# Substitutions in a nanobody against a Microbacterium protein

The target is a mycothiol-dependent maleylpyruvate isomerase metal-binding domain-containing protein from Microbacterium.

Target sequence: MAARTDNVADPALAAELLLARRGQAYFSRVLGQLPNGDLGSESFVPGWTNARVVAHVALDARATAHAVEALRTRASEPVLVDAAERIRDIDFAATLPPEALRNLSAHAAVHLNVEWRDLPAEVWSEKIRVTGKPPILAADTVWRRCNEVWTRSVDLAGPSAIRDLPRDVLERLRALPEPPHWL

Starting nanobody, numbered sequentially along the chain: QVQLVESGGGLVQAGGSLRLSCAASRRTFGDAVFAWFRQAPGKEREFVAKIYWKSGITTYGDSVKGRFTISRDNAEYLVYLQMDSLKPEDTAVYYCAAVVLEREGGGGRFHFYWGQGTQVTVSS

The predicted pose of the binder on its target:
């Protein structure tokens, strides 16, 4: 591949991609600073271990990447990860050895990033189905991922990390019907 | 690509024992983690035990530690769950599951497989 730039004409979408990728980088840094022994400890999500937060982020990326890939390749019978299957896979992933969980997280993030990069410009406005929910635009996966990685970064790092959130992300999180519990 | 079939479930009295088996399709696994989960009616799925296929290292959920033993038979591609000192609260559908790690390192792919489940009922 000669170029590494996204196929995105809309400056607003390009800005959202940047925010999502910054969020992934921030999440990866927080995770990288977490010792293996602390993966089993309680996170800032009540009832979730840090491992479960990481599993949630990883399998969210995996489900989104599979859906974007199916759209990009025009799969006639796209492989969709339904909500129940994703939940039980998260349950399993949360129990993986630390090395395996970190590898799952890194692989899923890279896979999603590559699928977004390679998505043709004209396809971003097409509908996509990720978790058996009503179709959304392919472009909407970017904002959904952005919310996920920034939210879960606070869930790992703690409420003091809220001040690291980009203002636009924080404002949109506050506007959600069910905002993160630490807001 | 990998099929998991559980067997060995049934009715047993409290204090009794039961051995579950999970047959994996005959394939060479590079790296894999096999696990047992259980789910009682109206309750969330609970982790029971896991085994890292290559090393044999095992881990157990707190509620079954000391009573259950996970093991494997490499030659027959089987995973077992030996359940001793059974209690009525162990009543559940037991699921065999696997994560197959096709490559080690940052570029590997993960494949999740789940069996259909086998019923274990422990009468008081």
């Amino acid at each position: 591949m000669a170029a590494r730039t996204d196929n995105v004409a809309d400056p607003a979408l390009a800005a959202e991609l940047l925010l999502a990728r910054r969020g992934q980088a921030y999440f990866s840094r927080v995770l990288g600073q977490l010792p293996n022994g602390d993966l089993g400890s309680e996170s800032f999500v009540p009832g979730w271990t840090n491992a479960r937060v990481v599993a949630h982020v990883a399998l969210d990326a995996r489900a989104t990447a599979h859906a974007v890939e199916a759209l990009r390749t025009r799969a006639s019978e796209p492989v969709l990860v339904d909500a129940a299957e994703r939940i039980r896979d998260i349950d399993f992933a949360a129990t993986l050895p630390p090395e395996a969980l970190r590898n799952l997280s890194a692989h899923a993030a890279v896979h999603l990033n590559v699928e977004w990069r390679d998505l043709p410009a004209e396809v971003w406005s097409e509908k996509i189905r990720v978790t058996g929910k009503p179709p959304i635009l392919a472009a909407d996966t970017v904002w959904r991922r952005c919310n996920e990685v920034w939210t879960r970064s606070v869930d790992l790092a703690g409420p003091s990390a809220i001040r690291d959130l980009p203002r636009d992300v924080l404002e949109r999180l506050r506007a959600l019907p069910e905002p993160p519990h630490w807001l | 690509q990998v099929q998991l079939v559980e067997s060995g479930g049934g009715l047993v009295q409290a204090g009794g024992s039961l051995r579950l088996s999970c047959a994996a399709s005959r394939r060479t696994f590079g790296d894999a983690v096999f696990a047992w989960f259980r789910q009682a009616p109206g309750k969330e799925r609970e982790f029971v035990a896991k085994i890292y296929w290559k090393s044999g290292i095992t881990t157990y959920g707190d509620s079954v530690k000391g009573r259950f033993t996970i093991s494997r038979d490499n030659a027959e591609y089987l995973v077992y769950l030996q359940m001793d000192s059974l209690k009525p609260e162990d009543t559940a559908v037991y699921y065999c599951a696997a994560v197959v790690l096709e490559r080690e390192g940052g570029g590997g792919r993960f494949h999740f497989y789940w069996g259909q489940g086998t019923q274990v009922t422990v009468s008081s």

Every structure and binding outcome here is a computed prediction, not a measurement.

## Design 1: F110W

F110W, in the binder's CDR3, is predicted to reduce affinity. Phe110 rests against target Asn103 and Leu104, whereas the tryptophan variant cannot be placed reliably. The larger indole may not fit this patch of helix. The starting nanobody remains the parent, the best design so far.

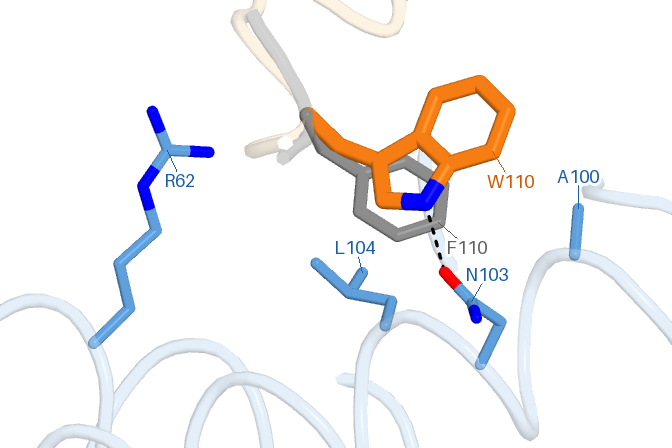
F110W near target Arg62, Asn103 and Leu104, with the old side chain gray, the new one orange and target residues blue. The close-ups each come from a single predicted structure, whose polar contacts are dashed; a bond that most other predictions lack is treated as absent in the text.

## Design 2: G105F, G106L and F112Q

For G105F, G106L and F112Q together, modelling gives severely impaired binding. The two CDR3 glycines make little or no contact, but Phe112 nestles among target Leu59, Arg62, Asp89, Phe92 and Ala93. The variant has no dependable bound structure. Losing that ring is a plausible cause, although replacing the glycines could also distort the loop.

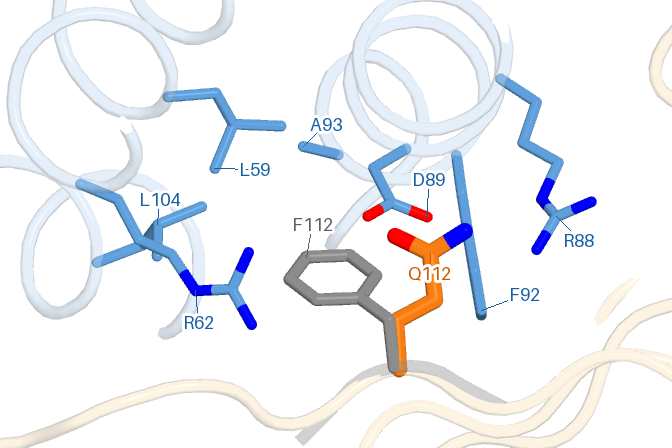
F112Q overlaid on the parent's pose, among target Leu59, Asp89, Phe92 and Ala93.

## Design 3: G107R

Against the parent, G107R is predicted to bind better. Gly107 only grazes target His107. The arginine lies against target His111 and Val114 and forms salt bridges with Glu115 and Asp118, despite the like charges of nearby Arg72 and Arg117. Binder Arg103 also gains a hydrogen bond to target His107. The benefit may come from these contacts or from a loop that settles differently without glycine. This design becomes the parent.

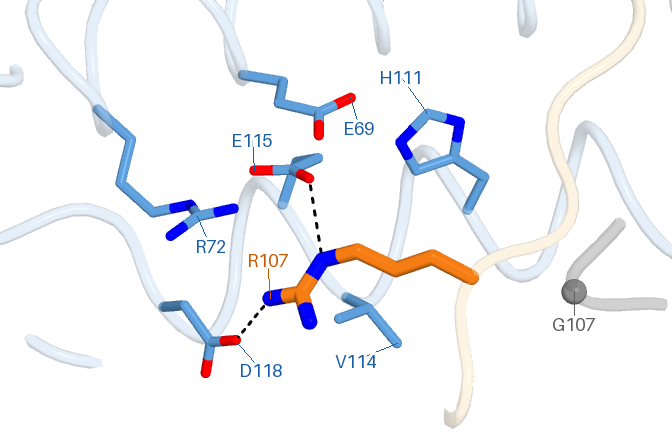
G107R near target His111, Glu115 and Asp118, with the old binder overlaid on the new pose.

## Design 4: A35E

After A35E, predicted binding deteriorates sharply. Ala35 in CDR1 sits against target Phe92, and no reliable complex emerges with glutamate. A longer, charged side chain probably crowds the aromatic ring and is costly to remove from water.

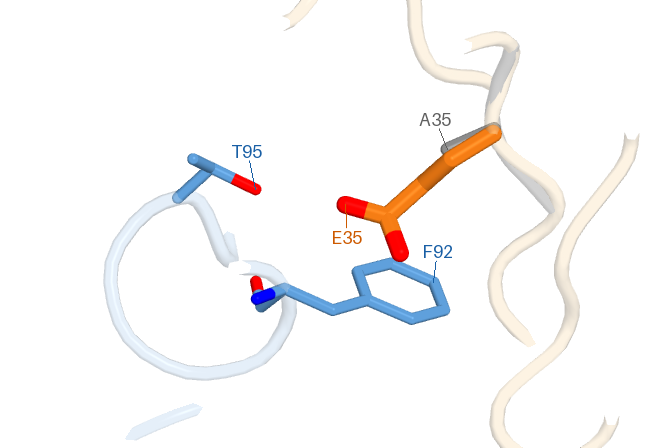
A35E overlaid on the parent's pose, beside target Phe92 and Thr95.

## Design 5: R107Y, R109N and F112T

With R107Y, R109N and F112T, modelled binding weakens greatly. These CDR3 substitutions remove the salt bridges of Arg107, the one Arg109 now makes with target Glu69, and the ring of Phe112 beside target Phe92. The variant's placement is uncertain, and the three effects cannot be separated.

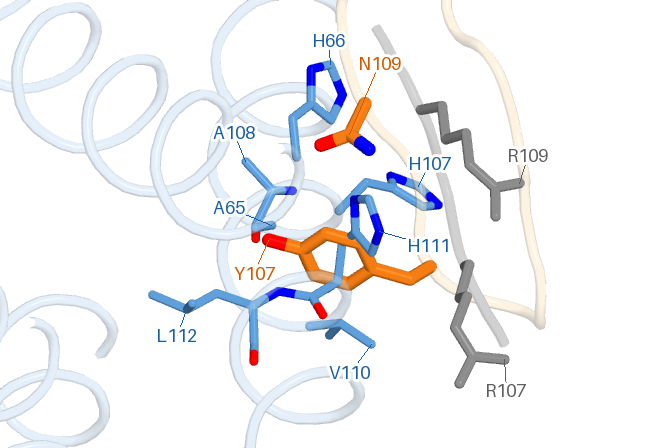
R107Y and R109N overlaid on the parent's pose, near target His66, His107 and His111.

## Design 6: A97I, G106T and R107Q

The combination of A97I, G106T and R107Q is expected to reduce affinity greatly. In the parent's CDR3, Ala97 contacts target Phe92, Gly106 brushes target Val110, and Arg107 pairs with target Glu115 and Asp118. The variant yields no trustworthy pose. Branched isoleucine may crowd Phe92, but the other substitutions could contribute.

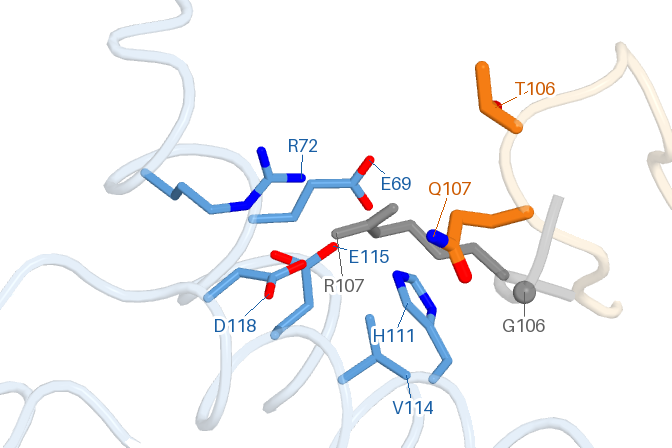
R107Q and G106T overlaid on the parent's pose, near target His111, Glu115 and Asp118.

## Design 7: R109H

The prediction for R109H is impaired binding. Histidine gives up the salt bridge with target Glu69 and only skims target His111. Elsewhere, binder Arg103 loses its hydrogen bond to target His107, and Arg107 loses both its bridge to target Glu115 and its unfavorable proximity to Arg72. The cost may therefore reflect a wider rearrangement of CDR3.

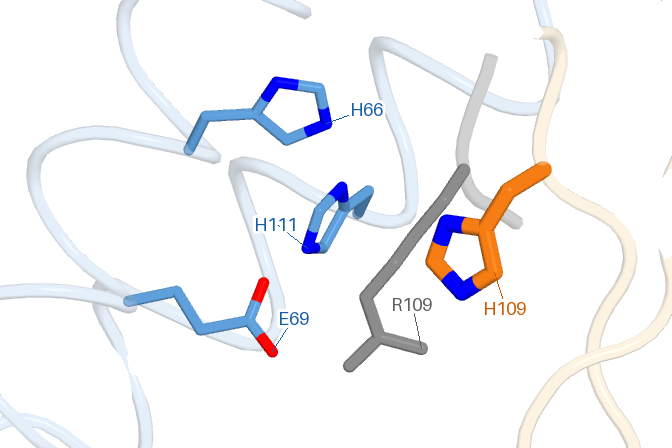
R109H near target His66, Glu69 and His111.

## Design 8: Y52T, F110Y and H111N

Compared with the parent, the design with Y52T, F110Y and H111N is predicted to bind better. Tyr110 keeps the phenylalanine's backbone hydrogen bond to target Arg62 and its packing against Asn103, Leu104 and His107. Thr52 in CDR2 trades faint contacts with target Glu99 and Asn103 for one with Pro97, while Asn111 brushes target His66 as well as Arg62.

Binder Gly108 gains a backbone hydrogen bond to target His107 as Arg103 loses its bond there. Phe112 reaches target Leu104, and Arg107 leaves target Val114. No single substitution can be credited, and all three pass into the new parent.

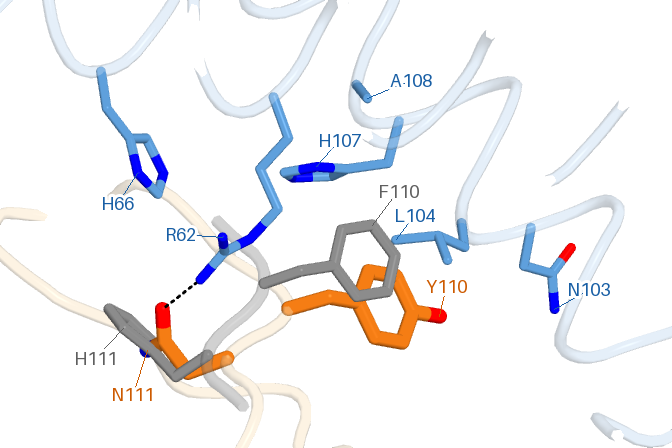
F110Y and H111N near target Arg62, His66, Asn103, Leu104 and His107.

## Design 9: V99F

Computed binding improves after V99F. Val99 in CDR3 touches target Phe92 and Leu96; phenylalanine keeps both and extends to Leu104. Binder Phe37, in the framework, also picks up contact with target Asp91. The larger side chain appears to fill this hydrophobic patch more completely, and the substitution is carried forward.

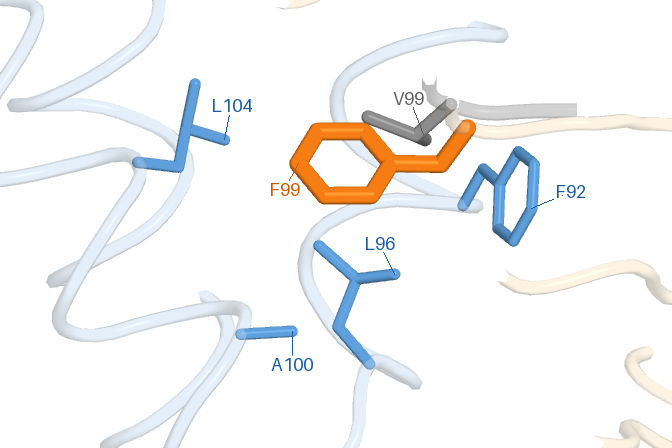
V99F among target Phe92, Leu96, Ala100 and Leu104.

## Design 10: R107L

With R107L, predicted binding holds steady. Leucine only grazes target His107, losing the salt bridge with Glu115 but also the repulsion from Arg72. Binder Arg109 gains a hydrogen bond to target His66. These changes may roughly cancel, and the parent keeps Arg107.

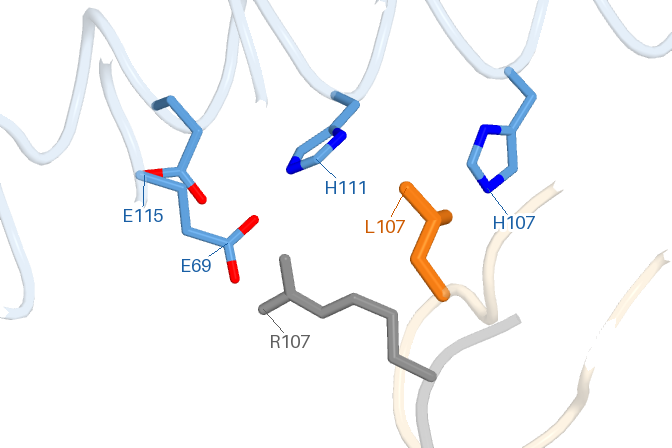
R107L near target His107, His111 and Glu115.

## Design 11: T52I

T52I is predicted to be neutral for affinity. Isoleucine packs against target Pro97, which threonine hardly reaches. The added nonpolar contact seems too peripheral to matter, so Thr52 stays.

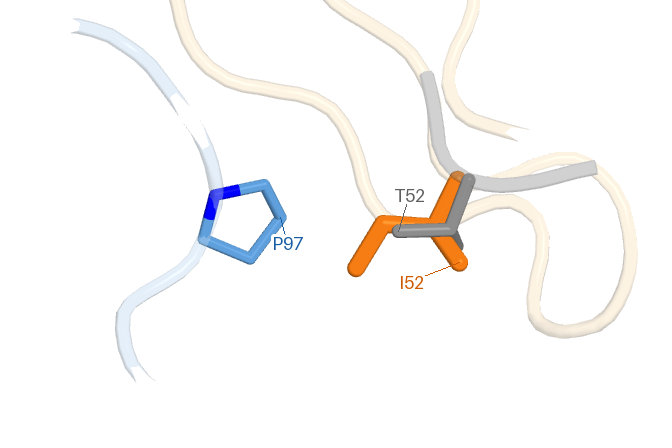
T52I beside target Pro97.

## Design 12: F112H

Modelling F112H gives severely impaired binding. Phe112 lies against target Leu59, Asp89, Phe92 and Ala93, and with histidine the binder finds no convincing placement. This single substitution shows how much the position matters. Aromaticity alone appears insufficient, probably because the smaller, polar imidazole suits a largely hydrophobic pocket poorly.

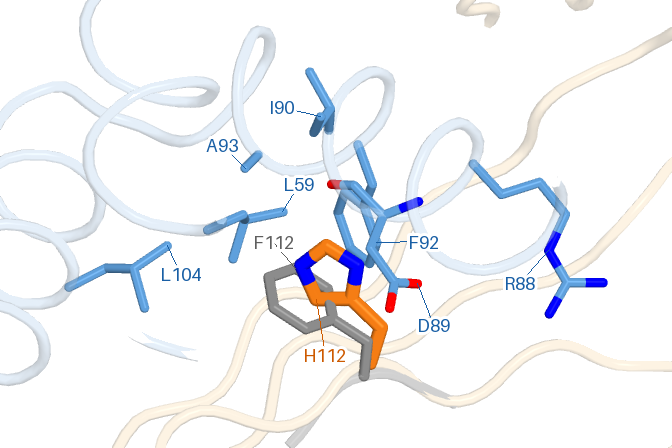
F112H overlaid on the parent's pose, among target Leu59, Asp89, Phe92 and Ala93.

## Design 13: R107I

Relative to the parent, R107I gives equivalent predicted binding. Isoleucine makes no persistent contact, whereas arginine pairs with target Glu115 close to Arg72. As with leucine, the salt bridge appears dispensable in this background. The parent is unchanged.

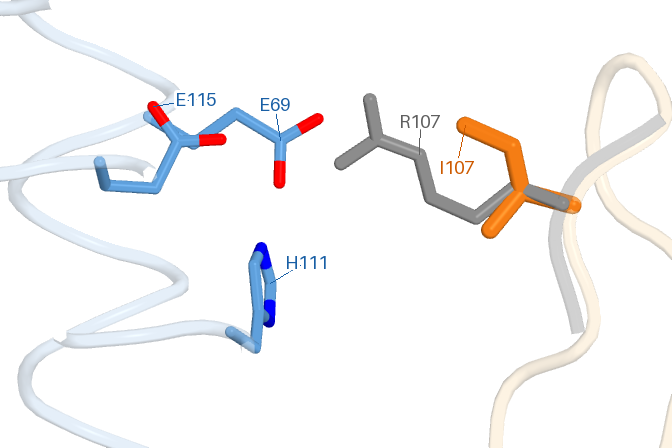
R107I near target Glu69, His111 and Glu115.

## Design 14: A97K

After A97K, expected binding deteriorates greatly. Ala97 lies directly against target Phe92, and the lysine variant cannot be positioned with confidence. As at binder position 35, there is probably no room for a long, charged side chain beside that ring.

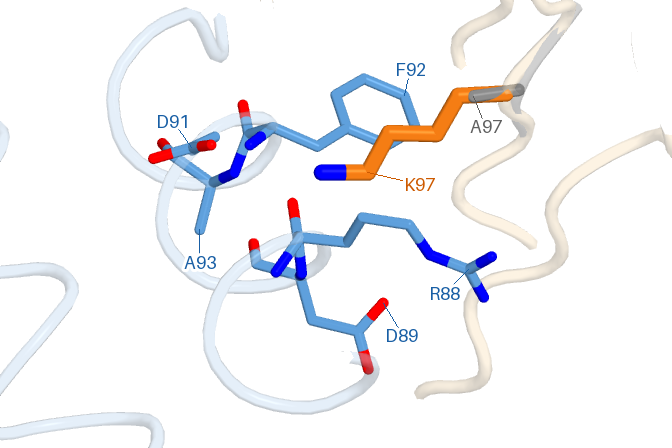
A97K overlaid on the parent's pose, near target Asp89, Asp91 and Phe92.

## Design 15: R109L, Y110R and F112W

With R109L, Y110R and F112W, predicted binding weakens drastically. Leucine cannot keep the salt bridge to target Glu69, arginine replaces the ring lying on target Asn103, Leu104 and His107, and tryptophan adds bulk beside target Phe92. Any of these could be costly, and the modelled complex is too uncertain to tell which.

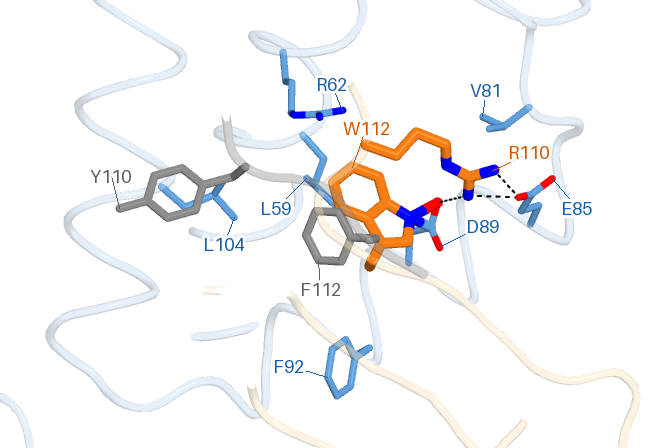
F112W and Y110R near target Leu59, Arg62, Phe92 and Leu104.

## Design 16: R109N

R109N is computed to be neutral for affinity. Asparagine loses the salt bridge to target Glu69 and only brushes His107. That bridge therefore seems inessential, which suggests that histidine's cost in an earlier parent involves more than lost charge. Arg109 is retained.

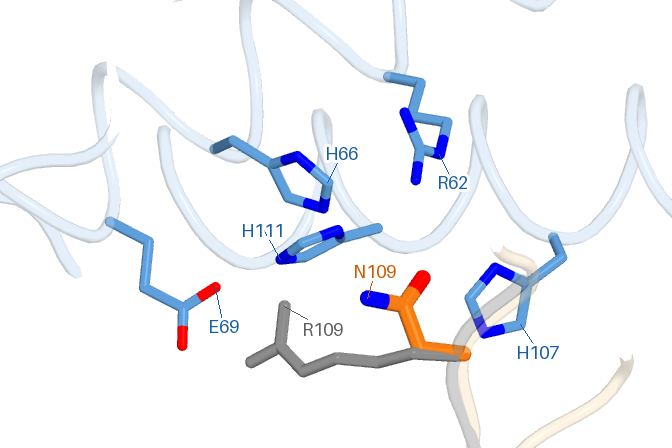
R109N near target His66, Glu69 and His107.

## The final design

Design 9 is the best overall, with far better predicted binding than the starting nanobody. It carries Y52T, V99F, G107R, F110Y and H111N.

Final sequence: QVQLVESGGGLVQAGGSLRLSCAASRRTFGDAVFAWFRQAPGKEREFVAKITWKSGITTYGDSVKGRFTISRDNAEYLVYLQMDSLKPEDTAVYYCAAFVLEREGGRGRYNFYWGQGTQVTVSS

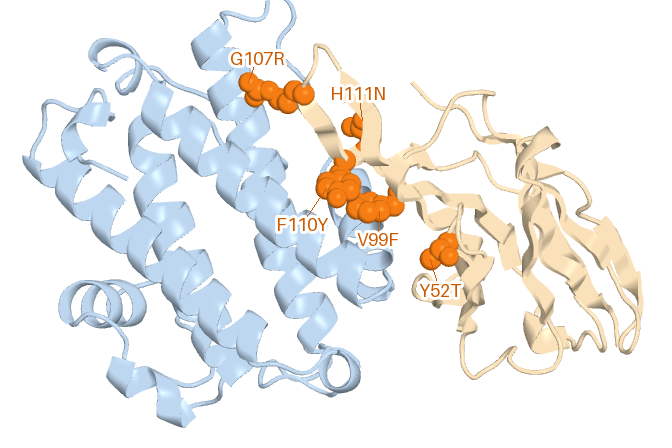
The final complex, with the target pale blue, the binder pale orange and side chains that differ from the start as orange spheres.

## What this target wants from a binder

The predictions favor a close, nonpolar fit around target Phe92, supplied by binder Ala35, Phe37, Ala97, Phe99, Phe112 and Trp114. They favor small side chains at 35 and 97, phenylalanine at 112, and phenylalanine over valine at 99. At 110, phenylalanine or tyrosine suits the helix bearing target Asn103 and Leu104.

Polar contacts border this core: binder Arg45 pairs with target Asp91, while Lys50, Asn111 and Trp114 hydrogen-bond to the target's Thr95 backbone, Arg62 and Asp89, respectively. Their individual contributions are untested.

Other binder positions are more permissive. Arginine improves on glycine at 107, yet leucine and isoleucine do about as well in the final background. Position 52 accepts threonine or isoleucine, and 109 accepts arginine or asparagine.

The predictions disfavor long, charged residues at 35 and 97, tryptophan at 110 and histidine at 109. Every design that replaces Phe112 fares far worse.